Researcher: The target is a bacterial carrier domain-containing protein, and the binder is an antibody Fv.

Target sequence: MNEEYILKRIEEVFQEVLEIKNFNEDLSMEVVPEWDSLKHLQLLVAVEKTFGIEIEFQKSLKMTSVKGMTEIISYYINK

Starting design, heavy chain (H:) and light chain (L:): VH: EVQLVESGGGLVQPGGSLRLSCAASEFTFDDDLMSWVRQAPGKGLEWVSVILDGGDTNYADSVKGRFTISRDSSKNTLYLQMNSLRAEDTAVYYCARVGPNGGFDYWGQGTLVTVSS VL: DIQMTQPPSPLFASVGDRVTITCRASQSFGKYLAWYQQKPGKAPKLLIYKLSNLASGVPSRFSGSGSETEFTLTISSLQPDDFATYYCQQDLLLPFTFGQGTKVEIK

Residues are numbered sequentially along each chain. Every structure here is computed, and every effect on binding comes from a calculated interface score, not from an experiment. The first variant is H:Leu52Phe/H:Asn101Glu. What do those positions do, and what follows from the changes?

Modeller: H:Leu52 is in CDR-H2 and packs against the target's Lys62. H:Asn101, in CDR-H3, only grazes the target's Phe57. The variant is expected to be a stronger binder, so both changes carry forward into the current lead. H:Phe52 now reaches Leu61 as well as Lys62, while H:Glu101 still only grazes Phe57. The backbone of H:Asp53 gives up its hydrogen bond with Lys62. The larger aromatic ring probably helps by covering more surface, but the two changes are not separated here.

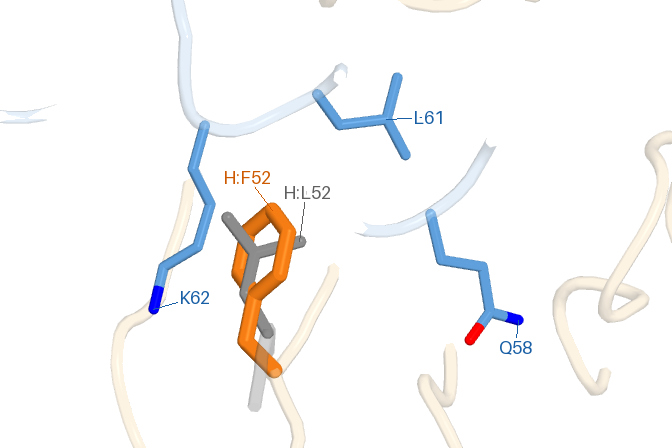
H:Leu52Phe, with the old side chain in gray, the new one in orange and the target's Gln58, Leu61 and Lys62 in blue. Here and below, any dashes link polar atoms that lie close in one sampled model; some don't hold up in repeat predictions, and the text doesn't count them.

Researcher: Next is the light chain, with L:Gln27Leu/L:Leu92Met.

Modeller: L:Gln27, in CDR-L1, hydrogen-bonds to the target's Ser37 and packs on it. L:Leu92, in CDR-L3, packs on His40 and Leu41. This variant is disfavored by the calculation, and the current lead stays. L:Leu27 shifts to Leu38 and loses the hydrogen bond to Ser37, as a side chain with no polar group must. L:Met92 keeps Leu41 but not His40. Farther away, H:Asp53 loses its salt bridge with Lys59. The lost polar contact may matter, though the pair cannot be split.

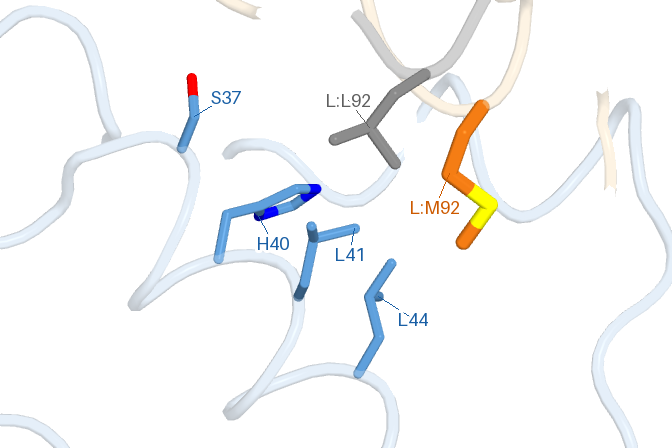
L:Leu92Met, beside the target's Ser37, His40, Leu41 and Leu44.

Researcher: What about H:Val98Leu, in CDR-H3?

Modeller: H:Val98 packs on the target's Phe57, and its backbone hydrogen-bonds with Gln58. The calculation puts the variant level with the current lead, so valine stays. H:Leu98 makes the same two contacts. Both side chains are greasy and similar in size, which probably explains why the exchange costs nothing and gains nothing.

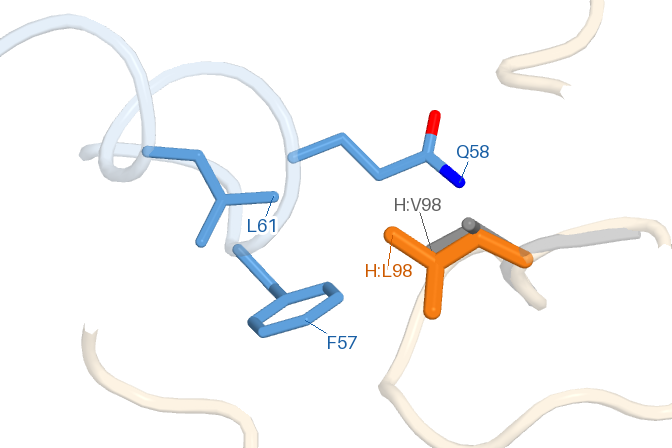
H:Val98Leu, near the target's Phe57, Gln58 and Leu61.

Researcher: A few residues along the same loop, take H:Gly102Arg.

Modeller: H:Gly102 has no side chain and comes only lightly against the target's Phe57. With arginine there, the variant is expected to be a much weaker binder, and glycine is retained. H:Arg102 does pack on Phe57, but the backbones of H:Val98 and H:Gly99 lose their hydrogen bonds with Gln58, and L:Tyr32 loses its packing on Phe57. A long, charged side chain probably needs more room than this part of the loop can offer.

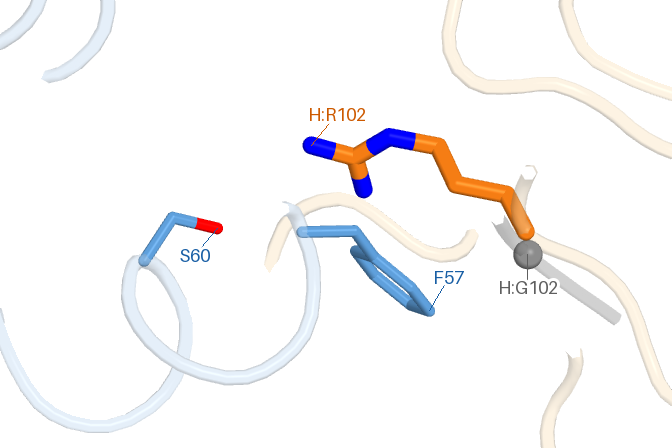
H:Gly102Arg, with the target's Phe57 and Ser60.

Researcher: Now four changes at once: H:Asp32Tyr/H:Leu33Ala/H:Gly54Asp/L:Lys31Asp.

Modeller: Of the four old residues, only H:Leu33, in CDR-H1, has a steady contact, packing on the target's Gln58. H:Asp32 in CDR-H1, H:Gly54 in CDR-H2 and L:Lys31 in CDR-L1 have none. Together the changes are favored by the calculation, and all four join the current lead. H:Ala33 still packs on Gln58 and adds a backbone hydrogen bond with it. H:Asp54 forms a salt bridge with Lys62, though it also sits near the like-charged Glu71. H:Tyr32 grazes Gln58, and L:Asp31 touches nothing steadily.

Around them, contacts with Gln58 are traded. H:Asp31, H:Phe52 and H:Asp53 gain some, while the backbones of H:Val98 and H:Gly99 lose theirs. The new acid facing a lysine is a plausible contributor, but nothing here isolates it.

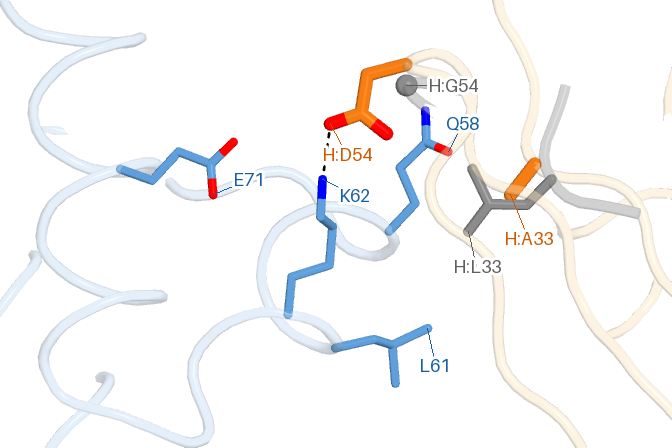
H:Leu33Ala and H:Gly54Asp, with the target's Gln58, Leu61, Lys62 and Glu71.

Researcher: Back to L:Leu92, this time as a single change, L:Leu92Ile.

Modeller: In the current lead, L:Leu92 still packs on the target's His40 and Leu41. The isoleucine variant is expected to be a weaker binder, so leucine remains. L:Ile92 touches the same two residues, but L:Phe96 nearby loses its packing on Phe57. Since the two side chains are equal in size and greasiness, the difference probably lies in shape: isoleucine branches closer to the backbone.

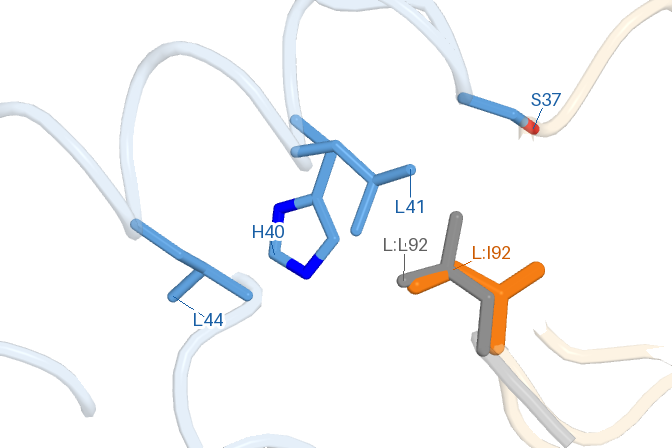
L:Leu92Ile, facing the target's Ser37, His40, Leu41 and Leu44.

Researcher: And H:Phe52Leu/L:Leu92Gly?

Modeller: H:Phe52 now packs on the target's Gln58, Leu61 and Lys62, and L:Leu92 on His40 and Leu41. The double variant is disfavored by a wide margin, and neither change is kept. H:Leu52 holds only Lys62, and L:Gly92 has little more than a light touch on Leu61. H:Asp31, H:Ala33 and H:Asp53 also lose contacts with Gln58. Both changes remove greasy bulk, which likely leaves surface uncovered on both chains' sides, but their shares of the loss are unknown.

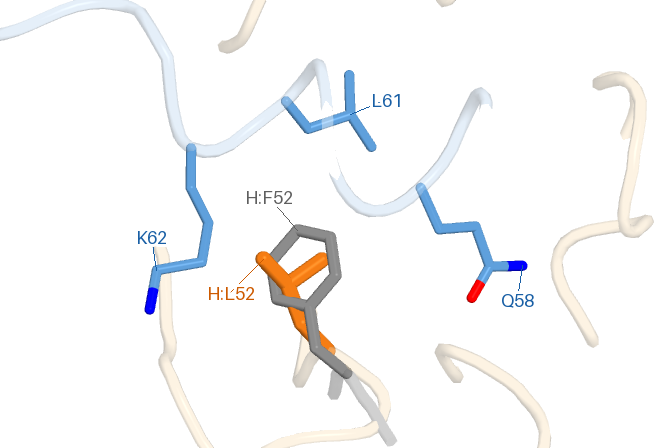
H:Phe52Leu, over the target's Gln58, Leu61 and Lys62.

Researcher: Two smaller side chains in CDR-L3 come next, L:Leu92Val/L:Phe96Leu.

Modeller: L:Leu92 has the contacts just described, and L:Phe96 packs on the target's Phe57 and Leu61. The calculation expects a much weaker binder, so the current lead is unchanged. L:Val92 merely brushes His40 and Leu61, L:Leu96 merely brushes Leu61, and L:Tyr32 loses its packing on Leu41. The likely cause is lost greasy contact, though which change costs more cannot be told.

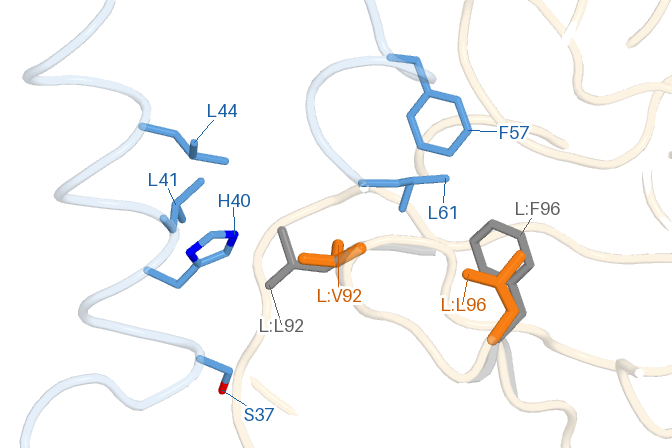
L:Leu92Val and L:Phe96Leu, with the target's Ser37, His40, Leu41, Leu44, Phe57 and Leu61.

Researcher: What does L:Phe29Ile do, in CDR-L1?

Modeller: L:Phe29 sits at the edge of the interface, lightly against the target's Leu41. The isoleucine variant is favored by the calculation and becomes the current lead. L:Ile29 has the same light contact, so the direct contacts don't explain the gain. Nearby, L:Gln27 packs on Ser37 again and L:Ser28 packs on Leu38. Perhaps the smaller side chain lets the loop settle better, but that is only a guess.

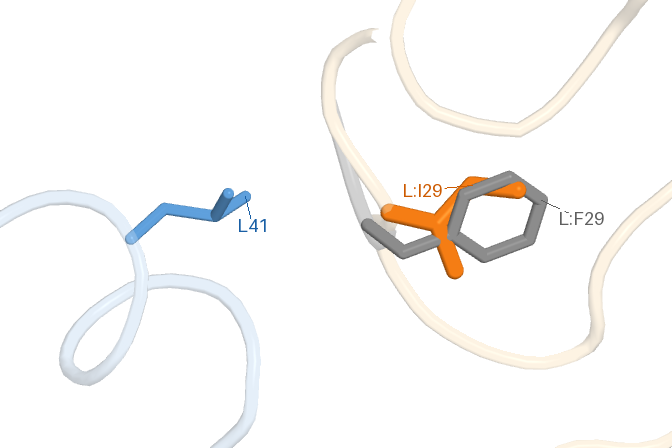
L:Phe29Ile, beside the target's Leu41.

Researcher: Another group of four: H:Gly99Asn/H:Gly102Arg/L:Tyr32Val/L:Phe96His.

Modeller: Both glycines only skim the target's Phe57. L:Tyr32 packs on Leu41 and Phe57, and L:Phe96 on Phe57 and Leu61. This variant is expected to be a weaker binder, and none of the four is adopted. H:Asn99 still skims Phe57, H:Arg102 packs on it, and L:His96 keeps both of the phenylalanine's contacts. L:Val32, however, has only a faint contact with Leu41. The lost tyrosine ring may contribute, as may H:Gly102Arg, which is strongly disfavored by itself in an earlier lead.

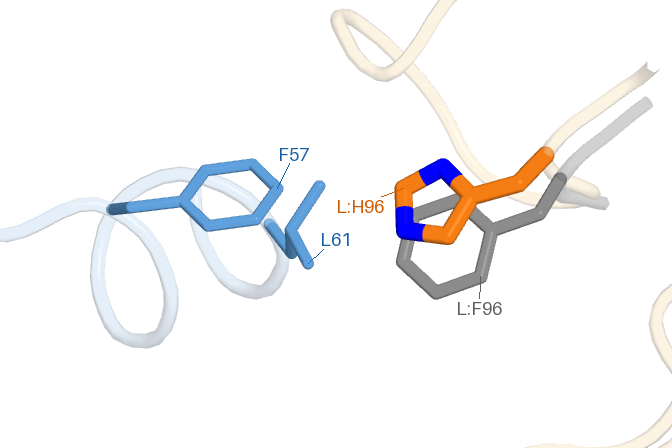
L:Phe96His, with the target's Phe57 and Leu61.

Researcher: And H:Val98Asp/L:Gly30Ala/L:Tyr32Asn/L:Leu93Met?

Modeller: H:Val98 packs on the target's Phe57, L:Tyr32 on Phe57 and Leu41, and L:Leu93 on Met29 and His40. L:Gly30 lightly touches Leu41. The set is disfavored by the calculation, leaving the current lead in place. L:Ala30 now packs on Leu41, and L:Met93 adds Ser37 to its contacts. H:Asp98 gains a backbone hydrogen bond with Gln58 but no longer packs on Phe57, and L:Asn32 only grazes its old partners. Putting polar groups in place of greasy or aromatic ones beside Phe57 is a probable cost, though four changes are mixed together.

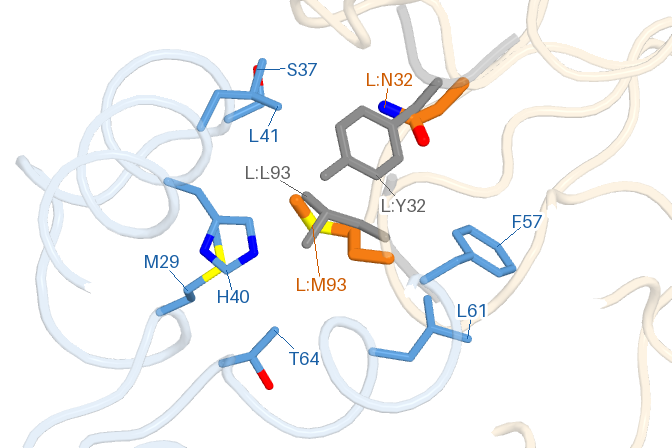
L:Leu93Met and L:Tyr32Asn, with the target's Met29, Ser37, His40, Leu41, Phe57, Leu61 and Thr64.

Researcher: H:Asp54Gly puts the original glycine back. How does that compare?

Modeller: H:Asp54 has its salt bridge with the target's Lys62 and its uncomfortable closeness to Glu71. The variant comes out even with the current lead, which keeps the aspartate. H:Gly54 has no steady contact, and H:Ala33 loses its packing on Gln58. Attraction to the lysine and repulsion from the glutamate may roughly cancel.

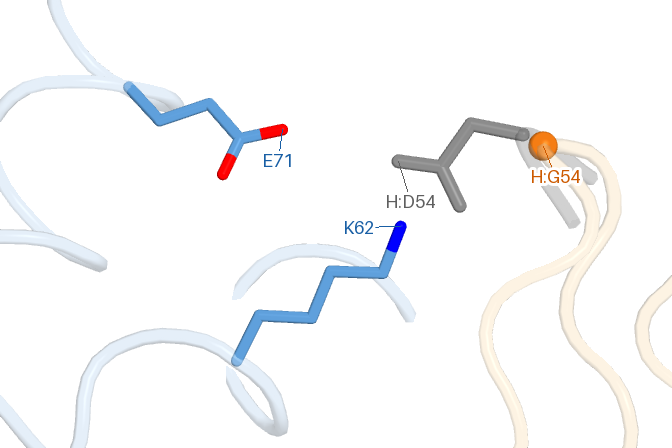
H:Asp54Gly, near the target's Lys62 and Glu71.

Researcher: At the other CDR-H2 position, what about H:Phe52Tyr?

Modeller: H:Phe52 packs on the target's Gln58, Leu61 and Lys62. Tyrosine is predicted to do equally well, with no measurable advantage in the calculation, so phenylalanine stays. H:Tyr52 covers the same three residues. H:Asp53 gains contacts with Gln58, while the backbone of H:Ala33 loses its hydrogen bond there. The shared aromatic ring probably does most of the work, with the added hydroxyl making little difference.

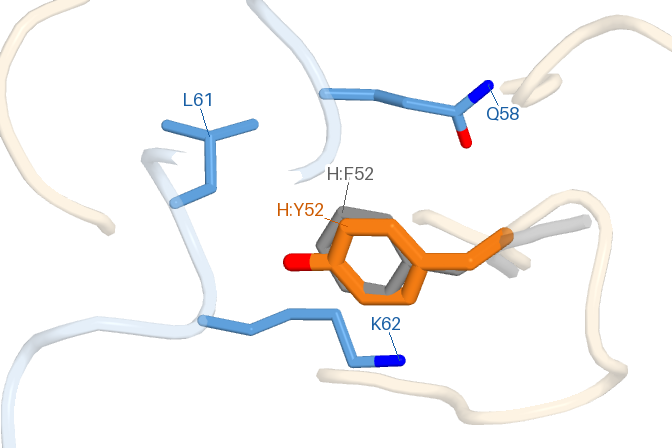
H:Phe52Tyr, over the target's Gln58, Leu61 and Lys62.

Researcher: Consider H:Asp53Asn/H:Gly99Pro/L:Gly30Tyr/L:Phe96Tyr.

Modeller: H:Asp53 forms a salt bridge with the target's Lys59, and L:Phe96 packs on Phe57 and Leu61. H:Gly99 and L:Gly30 lightly touch Phe57 and Leu41 respectively. The combination is expected to be a far weaker binder, and the current lead stands. H:Asn53 has no steady contact, L:Tyr96 keeps only Leu61, and H:Val98 comes off Phe57. L:Tyr30 does pack on Leu38 and Leu41, and H:Pro99 gains a backbone hydrogen bond with Gln58, but neither makes up the deficit. Asparagine has no charge to offer the lysine, one likely cost among several.

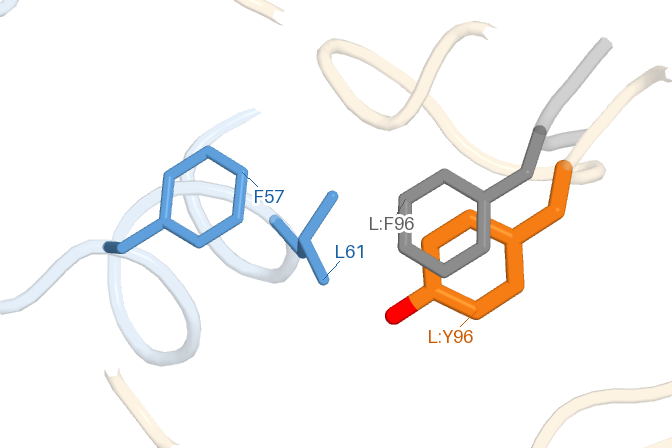
L:Phe96Tyr, beside the target's Phe57 and Leu61.

Researcher: H:Tyr32Asp/H:Ala33Leu/H:Asp56Glu/H:Glu101Asn restores three original residues and adds one new change. Where does it land?

Modeller: H:Ala33 packs on the target's Gln58 and bonds to it through its backbone. H:Asp56 packs on Lys62 and forms a salt bridge with it, close to Glu71. H:Tyr32 and H:Glu101 make only slight contacts. The variant scores about the same as the current lead, which is kept. H:Glu56 preserves the salt bridge, H:Leu33 still packs on Gln58, H:Asp32 touches nothing steadily and H:Asn101 still grazes Phe57. Retaining the negative charge at H:56 probably helps hold the balance, though opposing effects could be hidden within the group.

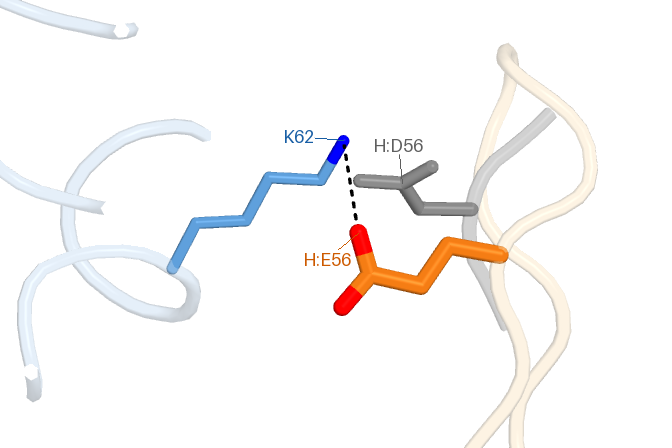
H:Asp56Glu, with the target's Lys62.

Researcher: And H:Gly99Arg, as a single change?

Modeller: H:Gly99 lies lightly against the target's Phe57. Arginine here is disfavored by the calculation, so glycine holds its place in the current lead. H:Arg99 finds no new partner and still only grazes Phe57, while the backbone of H:Ala33 loses its hydrogen bond with Gln58. A large charged side chain with nothing to pair with is a likely burden.

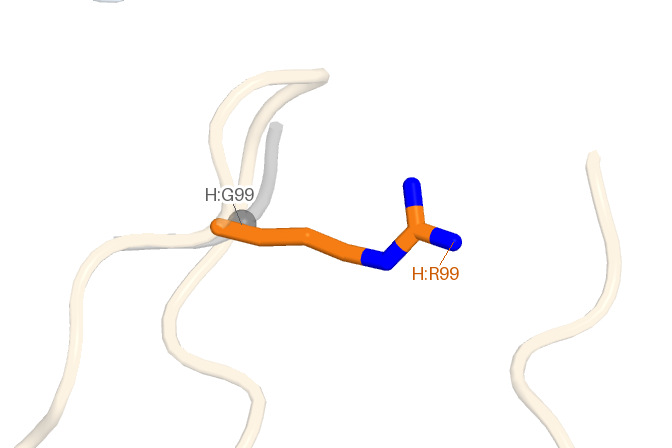
H:Gly99Arg, where no target residue lies close enough to be drawn.

Researcher: Which design is the overall best, then?

Modeller: It is the lead established by L:Phe29Ile. It carries H:Asp32Tyr, H:Leu33Ala, H:Leu52Phe, H:Gly54Asp, H:Asn101Glu, L:Phe29Ile and L:Lys31Asp, and is expected to be a far stronger binder than the starting design.

Final design: VH: EVQLVESGGGLVQPGGSLRLSCAASEFTFDDYAMSWVRQAPGKGLEWVSVIFDDGDTNYADSVKGRFTISRDSSKNTLYLQMNSLRAEDTAVYYCARVGPEGGFDYWGQGTLVTVSS VL: DIQMTQPPSPLFASVGDRVTITCRASQSIGDYLAWYQQKPGKAPKLLIYKLSNLASGVPSRFSGSGSETEFTLTISSLQPDDFATYYCQQDLLLPFTFGQGTKVEIK

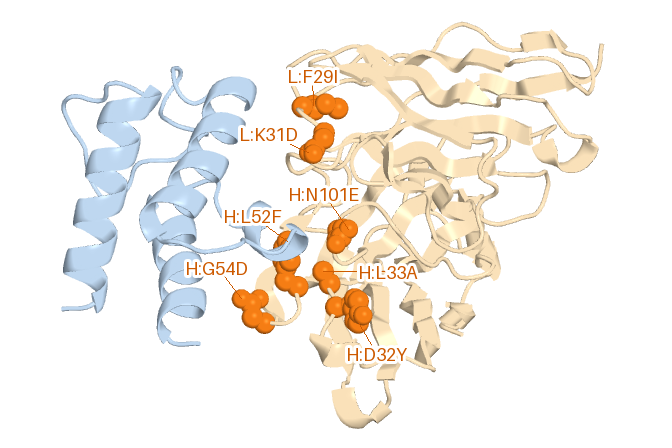
The whole final complex, with the target in pale blue, the binder in pale orange and the side chains that differ from the start as orange spheres.

Researcher: What does this target want from a binder?

Modeller: The predictions favor greasy and aromatic side chains at the center, with acids facing the lysines. On the light chain, L:92 is best kept as leucine: isoleucine alone is weaker, and methionine, valine and glycine all appear in weaker combinations. L:Phe96 and L:Tyr32 cover Phe57 together with Leu61 or Leu41, and every variant replacing either is weaker, though never as a single change. L:Gln27 offers Ser37 a polar partner, and isoleucine is preferred to phenylalanine at L:29.

On the heavy chain, H:52 suits an aromatic ring, phenylalanine or tyrosine alike, while the case against leucine rests on combined changes. H:98 accepts valine or leucine, and aspartate there appears only in a weaker group. H:Asp53 and H:Asp56 pair with Lys59 and Lys62, and glutamate at H:56 seems tolerable. An acid at H:54 looks optional, perhaps because Glu71 is so near.

What to avoid is clearest in CDR-H3: arginine at H:99 or H:102 is predicted to weaken binding, markedly so at H:102. Smaller side chains at the greasy center also look risky. A new contact is no guarantee of a gain, since several weaker variants make one while losing others.